# Ranking substitutions in a minibinder against a PIN domain protein

An arginine stands out at this site, offering a long, positively charged side chain beside a largely hydrophobic patch of helices. It belongs to the target, a PIN domain-containing protein from Pseudomonadota.

Target sequence: MIALDTNILARFLLNNDAGQARAAAHLLAQKQTFTAPLSVMLELVWVLKVNGCAREEIAKGLRLLFGLSNFKPRQFEALCYALQWFEQGMDFGDALHLAQSTDEERFCTFDKPLGKLAKSLGAMPKVDVLRA

Starting minibinder: PREELLKVMEGEPTLGEVQEHLNGVFDFLLDLIGKDAHKYADQFMAVFNTQQEYSGKADEAKTDEEARAVYTEYKAAMLAVMDSYLEAAAQ

Computed backbone of the complex, before any changes:
């Protein structure tokens, strides 16, 4: 597989530089299989956010990438859960951390809104909110 | 826009020309559908998946006749994507 850097994926989704966006599109249309580490996927969401993309736009962009037959990001199941929770209001970083923790007894945080949202969504593992 | 795509599709490529013909069609559809890719996400994905499939088949072609056969199938596939886009855009 060929690993993609955040900037390739960002140019593909943002289409804010016609030359680089065209080059990224041609790369992704080749026969090869592409991947990205989770750290790249997390950075990608941050890049889209700072470039003015709303939650709905970011989610649609990620779903376009996941629909490409030749794009196989690492830990795809975790990314799918994280994307689902992100679409329902969870911060993407939190969603991804929680999705990667599914085999743990519980997830501890100081973040009351995260704990409340995770409980309402039935997210796993159980989120424990510590009080100071 | 369908008639414009048919003009882009004109010609019978040789083995050495087939990738260039595929890329010309791809660029046309990418520009057309990509203007509102979020609204036409299924068609946008189909453009990429179709391009990836047929670019691979074109790489495997060994003769001008094989390349033209690949291009004939590719044109049919991309016209189906164009027709899906036009149907969705009319709603």
């Amino acid at each position: 597989m060929i690993a993609l850097d955040t900037n390739i994926l960002a140019r593909f989704l943002l289409n804010n530089d016609a030359g680089q966006a065209r080059a990224a599109a041609h790369l992704l249309a080749q026969k090869q299989t592409f991947t990205a580490p989770l750290s790249v996927m997390l950075e990608l969401v941050w890049v889209l956010k700072v470039n003015g993309c709303a939650r709905e736009e970011i989610a649609k962009g990620l779903r376009l990438l996941f629909g490409l037959s030749n794009f196989k990001p690492r830990q795809f199941e975790a990314l799918c859960y994280a994307l689902q929770w992100f679409e329902q209001g969870m911060d993407f970083g939190d969603a991804l951390h929680l999705a990667q923790s599914t085999d743990e007894e519980r997830f501890c945080t100081f973040d009351k809104p995260l704990g409340k949202l995770a409980k309402s969504l039935g997210a796993m593992p159980k989120v424990d909110v510590l009080r100071a | 826009p369908r008639e414009e795509l048919l003009k882009v599709m004109e010609g019978e490529p040789t083995l050495g020309e087939v990738q260039e013909h595929l890329n010309g069609v791809f660029d046309f559809l990418l520009d057309l559908i990509g203007k509102d890719a979020h609204k036409y996400a299924d068609q946008f994905m189909a453009v990429f998946n179709t391009q990836q499939e047929y670019s691979g088949k074109a790489d495997e072609a060994k003769t001008d006749e094989e390349a033209r056969a690949v291009y004939t199938e590719y044109k049919a596939a991309m016209l189906a994507v164009m027709d899906s886009y036009l149907e969705a855009a009319a709603q």

All structures and binding effects here are computed rather than measured, so they may be mistaken.

At the start, the binder's helix 2 lies against target Arg22, Ala25, His26 and Ala29. Its helix 3 covers target Phe12, Leu28, Leu64 and Leu68 and reaches the loops carrying Lys31 and Ser69.

## Trial 1: F26Y

The F26Y change is predicted to hurt binding. Binder Phe26, on helix 2, rests against target Ala25, His26 and Ala29. Tyrosine adds a hydroxyl that may be hard to accommodate there, but the variant cannot be placed reliably, so that explanation is tentative. The start remains the running best.

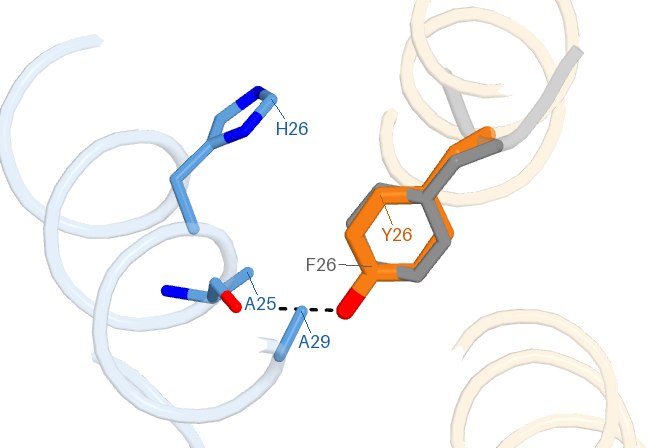
F26Y beside target Ala25, His26 and Ala29, with the old side chain gray, the new one orange and target residues blue. Throughout, dashed lines are the polar contacts of just the one model drawn; the description keeps to bonds found in a majority of the models.

## Trial 2: F48V

For the F48V variant, we'd expect binding to be much stronger than the running best's. On binder helix 3, valine keeps phenylalanine's contacts with target Phe12, Leu28, Ala29 and Leu68 and gives up Ala25. Elsewhere, binder His38 reaches target Glu57, binder Ala41 meets target Leu64, and binder Asn49 hydrogen-bonds to the target's Gly67 backbone, although binder Gln52 loses its bond to the target's Lys31 backbone.

The ring may have been propping the surfaces apart, whereas a compact hydrophobic group lets the helix settle. F48V is carried forward.

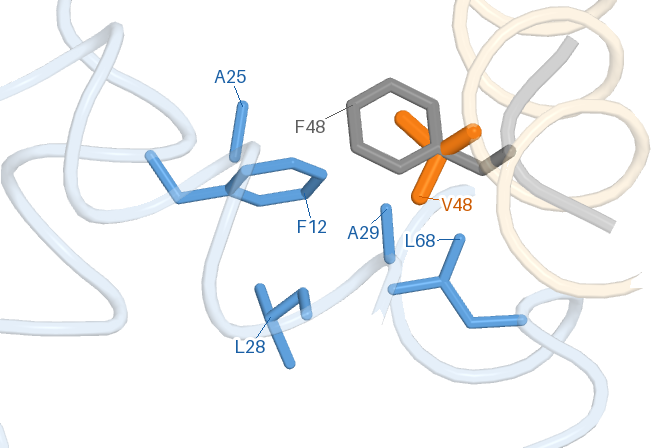
F48V among target Phe12, Ala25, Leu28, Ala29 and Leu68.

## Trial 3: F26W

Against the target, the F26W form is predicted to perform far worse than the running best. No dependable binding arrangement emerges. Tryptophan's larger ring system plausibly overfills the space that binder Phe26 occupies against target Ala25, His26 and Ala29. Phenylalanine stays.

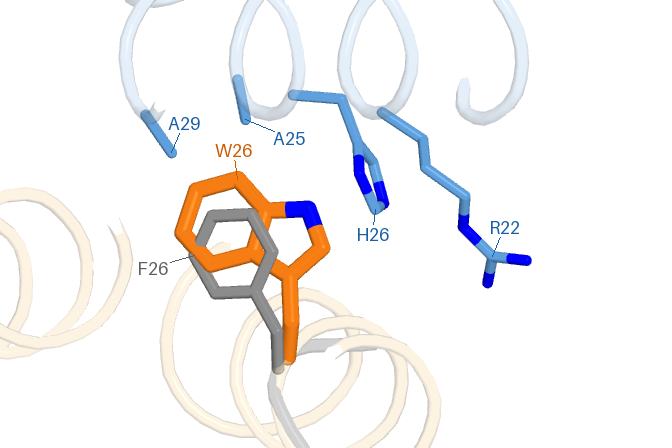
F26W, overlaid on the earlier design's pose, with target Arg22, Ala25, His26 and Ala29.

## Trial 4: G34L+Q51R

For G34L+Q51R, the computed verdict is a large loss. Binder Gly34, on helix 2, makes a backbone hydrogen bond to target Asn15, whereas leucine lies against target Arg22, Ala25 and His26. On helix 3, binder Arg51 bonds to the backbone of target Ala29, which glutamine simply touched.

Binder Phe44 and Gln52 gain contacts, but binder Asn23 and Phe26 both leave target His26, and Phe26 also leaves target Ala25. This suggests a shifted binder, though neither substitution can be blamed alone. Both are dropped.

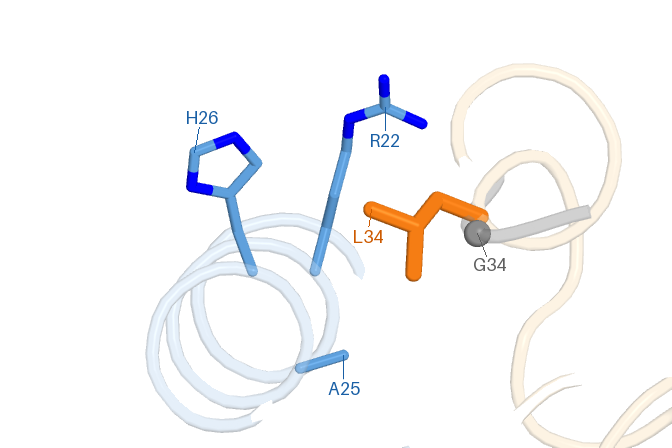
G34L, with the old binder overlaid on the new pose, near target Arg22, Ala25 and His26.

## Trial 5: M45A+Q52A

Modeled here is M45A+Q52A, and it appears to enhance binding. Both positions are on binder helix 3. Met45 leans on target Leu64 and Gly67, while alanine only grazes these and Leu68. Binder Ala52 keeps glutamine's contact with target Ala29.

The contacts don't explain the gain. Trimming long, flexible side chains may lower the cost of ordering them on binding, but their separate contributions are unknown. The pair joins F48V in the running best.

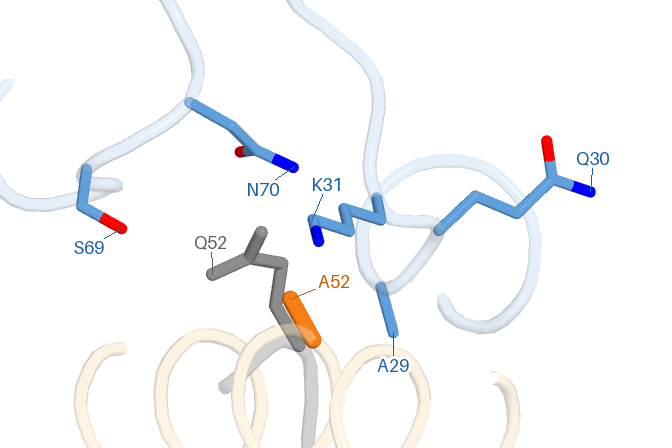
Q52A with target Ala29, Gln30, Lys31, Ser69 and Asn70.

## Trial 6: H38N+N49D

The H38N+N49D change is expected to hurt binding. In the binder's loop, His38 touches and hydrogen-bonds to target Glu57; asparagine bonds to that residue's backbone and also touches target Lys60. Binder Asp49 keeps asparagine's bonds to target Ser69 but loses the Gly67 backbone bond and the Leu68 contact.

Aspartate cannot donate a hydrogen bond to a backbone carbonyl as asparagine can, which may be part of the cost. Neither substitution is kept.

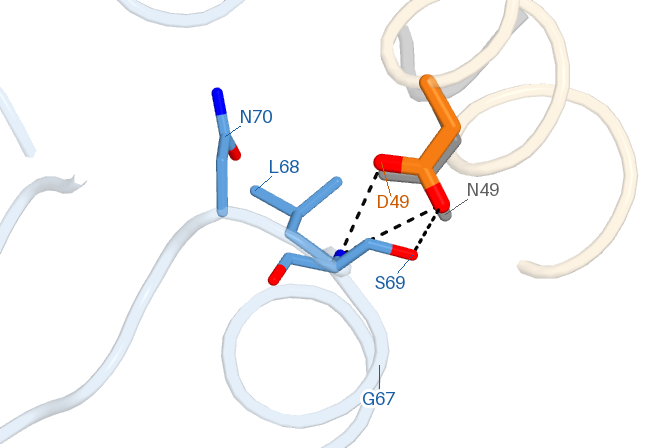
N49D beside target Gly67, Leu68, Ser69 and Asn70.

## Trial 7: L30R+V48A

In the prediction, the L30R+V48A form performs far worse than the running best. Binder Leu30, on helix 2, touches target Ala25; arginine does too, but brings a positive charge close to target Arg22. Binder Ala48 hardly reaches the hydrophobic patch that valine fills. The binder also loses the Asp31 salt bridge to target Arg22 and the Gly34 bond to target Asn15. Repulsion and underpacking could both contribute, and the pair is discarded.

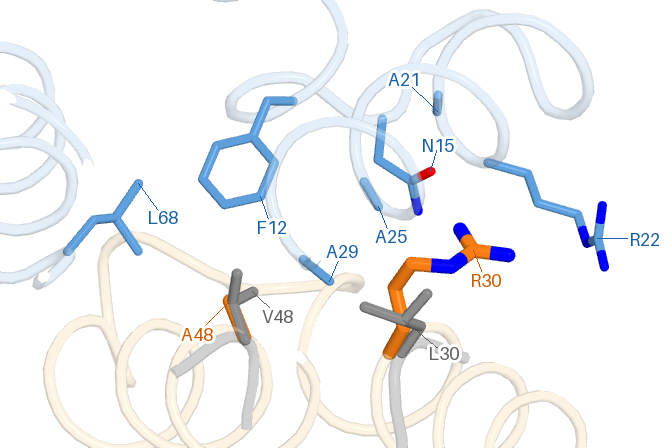
L30R+V48A with target Phe12, Asn15, Ala21, Arg22, Ala25, Ala29 and Leu68.

## Trial 8: D27G+F44R

For D27G+F44R, we'd expect much weaker binding than the running best's. Binder Asp27, on helix 2, forms a salt bridge with target Arg22 and a hydrogen bond with His26; glycine offers only a backbone bond to that arginine. On helix 3, binder Phe44 sits against target Phe12 and Leu64. Arginine keeps the leucine contact but trades packing against Phe12 for a bond to its backbone.

Removing a charge pair and putting charge on a greasy surface are both plausible costs. Neither substitution stays.

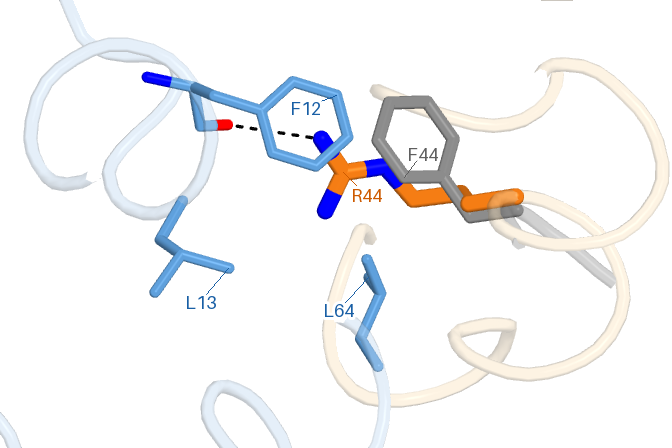
F44R near target Phe12, Leu13 and Leu64.

## Trial 9: D27E

The predicted verdict on D27E is a loss. Binder Glu27 retains the salt bridge to target Arg22 and the hydrogen bond to target His26, and adds packing against the histidine, so the contacts offer no clear cause. Perhaps the longer side chain pays more to hold the same geometry. Aspartate stays.

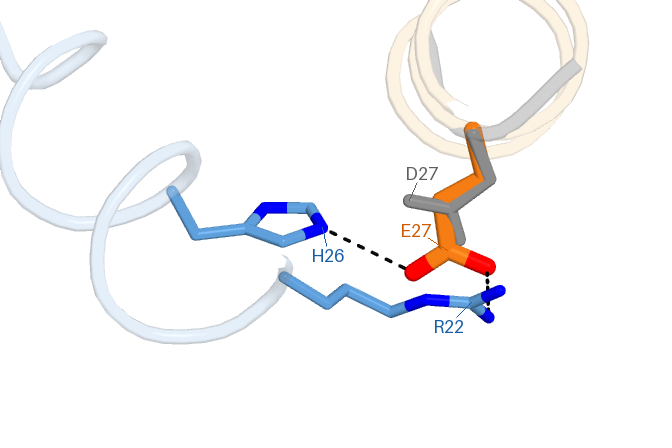
D27E beside target Arg22 and His26.

## Trial 10: D27Y

When modeled, D27Y appears to impair binding severely. Binder Tyr27 still touches target Arg22, but aspartate's salt bridge and hydrogen bond are gone. Binder Asn23 and Phe26 also lose contact with target His26. Together with D27E, this suggests that both charge and short reach matter here. The running best is unchanged.

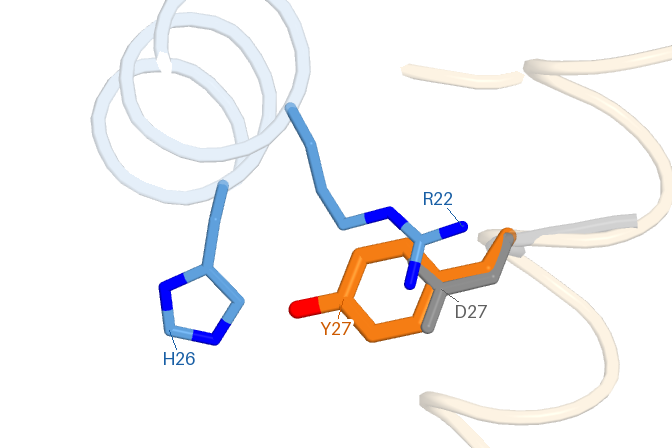
D27Y beside target Arg22 and His26.

## Trial 11: F26Q

The F26Q change is predicted to hurt binding badly. The variant has no trustworthy placement, so its contacts are unknown. A flexible, polar amide is probably a poor substitute for the binder's flat ring over target Ala25, His26 and Ala29. It is not kept.

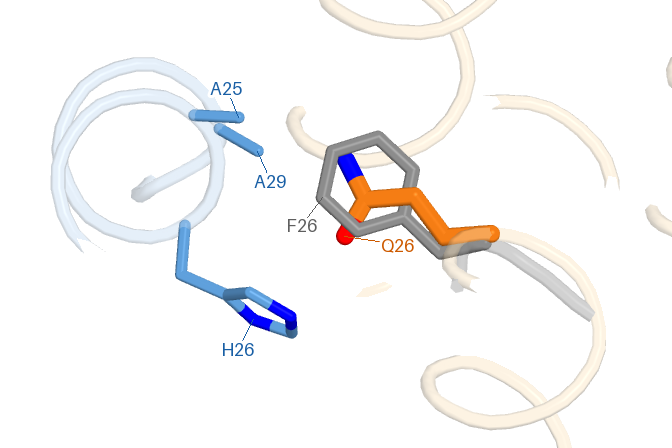
F26Q, overlaid on the earlier design's pose, with target Ala25, His26 and Ala29.

## Trial 12: L30E+N49S

We'd expect the L30E+N49S variant to bind far more weakly than the running best. Binder Glu30 keeps leucine's contact with target Ala25 and even adds a salt bridge to Arg22. Binder Ser49 holds only the target's Ser69 backbone, losing asparagine's links to Gly67, Leu68 and the Ser69 side chain.

The cost may come from charge at a hydrophobic position, a thinner hydrogen-bond network, or both. A new salt bridge guarantees nothing, and the pair is dropped.

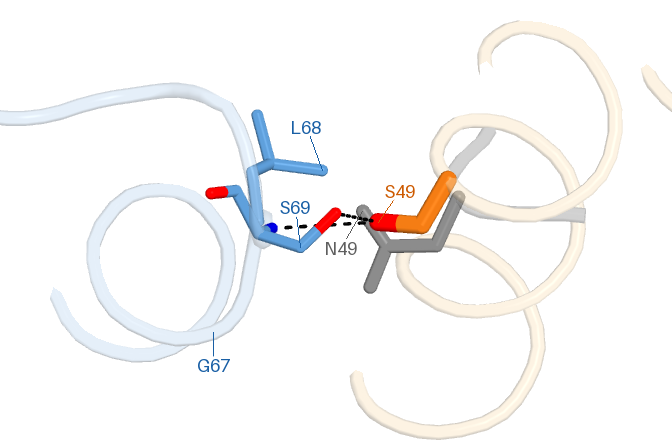
N49S with target Gly67, Leu68 and Ser69.

## Trial 13: G56D

The G56D form is computed to perform on a par with the running best. Binder Gly56, on helix 3, only brushes target Lys31, while aspartate forms a salt bridge with it. Such pairs often gain little because both charges already interact well with water, which may apply here. Glycine stays.

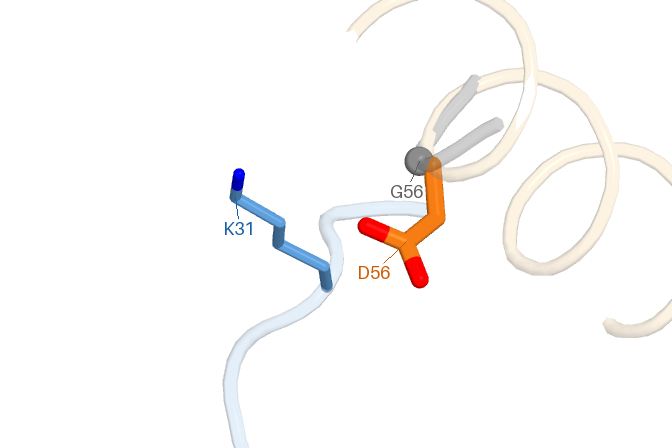
G56D next to target Lys31.

## Trial 14: K35E

For K35E, the predicted verdict is neutral. Lysine and glutamate at this binder loop position both scarcely reach target Asn15, so the charge reversal probably has little to act on. Lysine is retained.

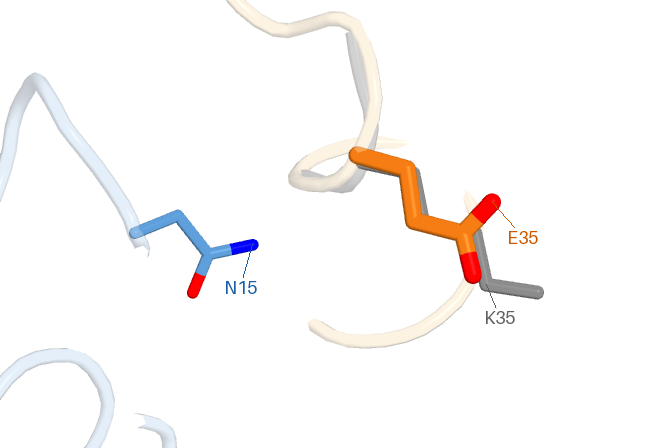
K35E near target Asn15.

## Trial 15: H38I

The substitution modeled here is H38I, and it appears to strengthen binding. Binder His38 contacts only target Glu57. Isoleucine gives up the hydrogen bond there but nestles against target Leu13, Glu57, Lys60 and Gly61. Target Lys60 also gains a backbone hydrogen bond from binder Lys39 and a contact with binder Ala41.

Broader nonpolar packing seems to outweigh the lost polar bond. H38I is carried forward.

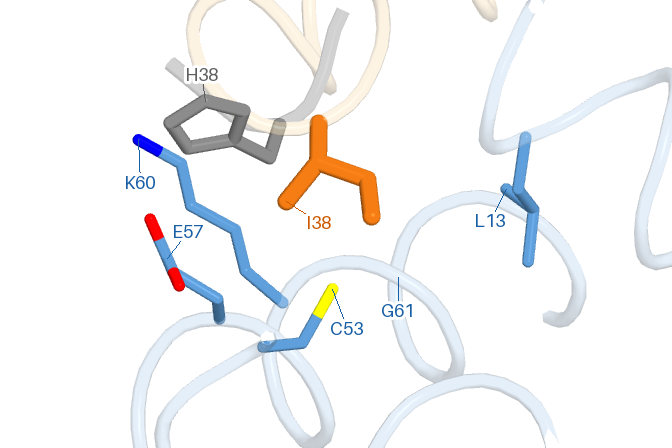
H38I among target Leu13, Cys53, Glu57, Lys60 and Gly61.

## Trial 16: F26R

The F26R change sharply hurts predicted binding. Binder Arg26 touches target Ala29 and bonds to its backbone, but abandons phenylalanine's contacts with Ala25 and His26. Helix 2 seems to slide: binder Asp27 and Leu30 gain packing against target His26, binder Asn23 loses it, and Asp27 loses its salt bridge to target Arg22. Phenylalanine may therefore help hold this helix in register, and it stays.

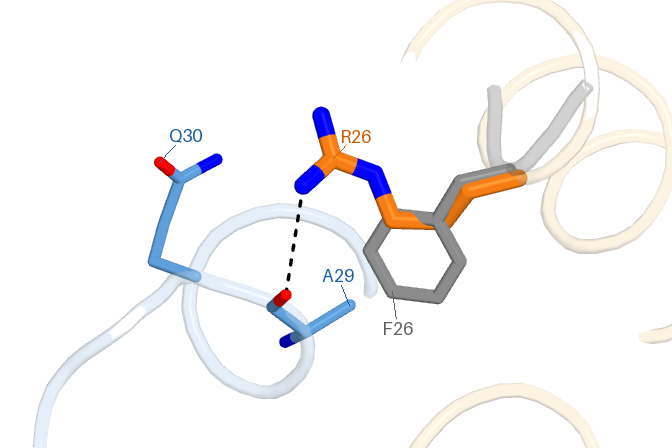
F26R, with the old binder overlaid on the new pose, near target Ala29 and Gln30.

## Trial 17: A41K

For A41K, we'd expect binding on par with the running best's. On binder helix 3, lysine keeps alanine's contacts with target Lys60 and Leu64 and adds Arg63, while binder Lys39 loses its backbone bond to target Lys60. These effects may cancel. Alanine is retained.

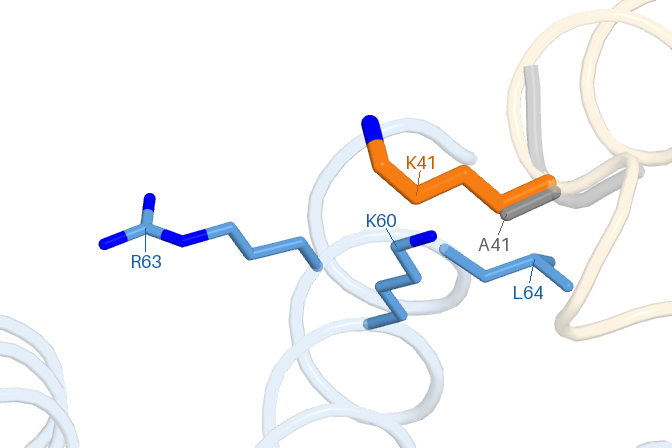
A41K with target Lys60, Arg63 and Leu64.

## Trial 18: K35Y

Against the target, the K35Y form is predicted to do about as well as the running best. Like lysine, binder Tyr35 only skims target Asn15. Binder Ile38 loses its contact with target Leu13 at no evident cost. The substitution is not adopted.

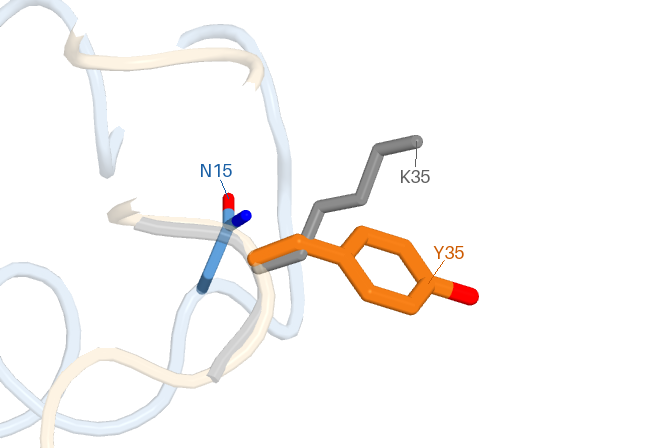
K35Y near target Asn15.

## Trial 19: F44Y

The computed verdict on F44Y is neutral. Binder Tyr44 preserves phenylalanine's packing against target Phe12 and Leu64 and adds a hydrogen bond to the Phe12 backbone, while binder Asn49 gains packing against target Ser69. The new bond may merely repay the cost of taking the hydroxyl out of water. Phenylalanine stays.

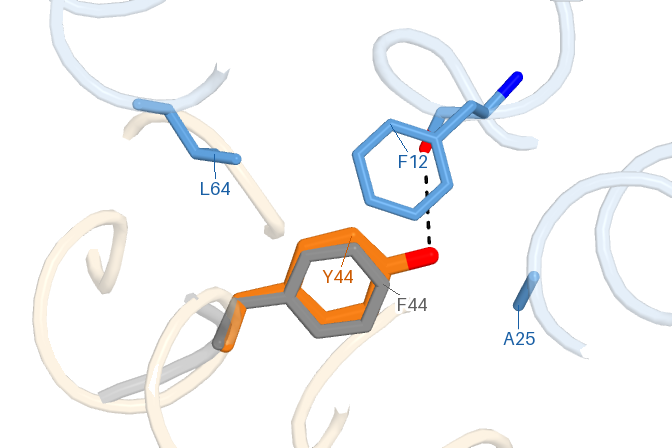
F44Y with target Phe12, Ala25 and Leu64.

## The final design and what this target wants

The best-ranked design carries F48V+M45A+Q52A+H38I and is predicted to bind far better than the start.

Final sequence: PREELLKVMEGEPTLGEVQEHLNGVFDFLLDLIGKDAIKYADQFAAVVNTQAEYSGKADEAKTDEEARAVYTEYKAAMLAVMDSYLEAAAQ

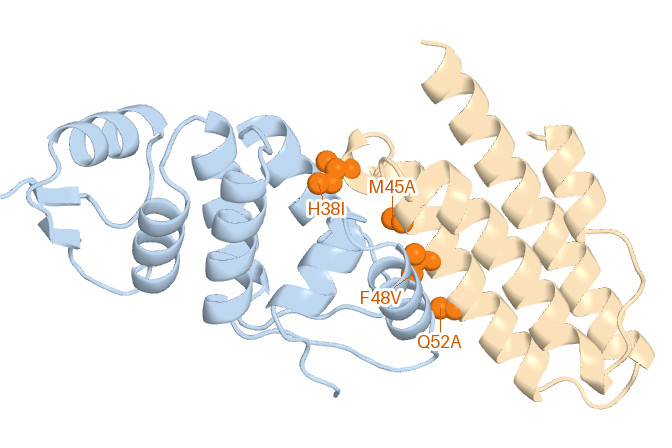
The final complex, with the target pale blue, the binder pale orange and side chains that differ from the start as orange spheres.

On binder helix 2, the predictions favor Phe26 over target Ala25, His26 and Ala29, ahead of tyrosine and far ahead of tryptophan, glutamine or arginine. They also favor a short acid, Asp27, facing target Arg22 and His26. Binder Asp31 pairs with the same arginine but is untested. Binder Leu30 and Gly34 look worth keeping, though they change only in paired substitutions.

In the binder's loop and helix 3, the predictions favor hydrophobic groups sized to fit: isoleucine at 38, phenylalanine or tyrosine at 44, and valine at 48 against target Phe12, Leu28, Ala29 and Leu68. Alanines at binder positions 45 and 52 are favored together, and paired trials suggest keeping binder Asn49 for its hydrogen bonds to target Gly67 and Ser69.

The predictions argue against excess bulk at binder position 48, against replacing Phe26 or Asp27 and, less certainly, against charges at 30 or 44. Binder positions 35, 41 and 56 tolerate the substitutions tried without any predicted benefit.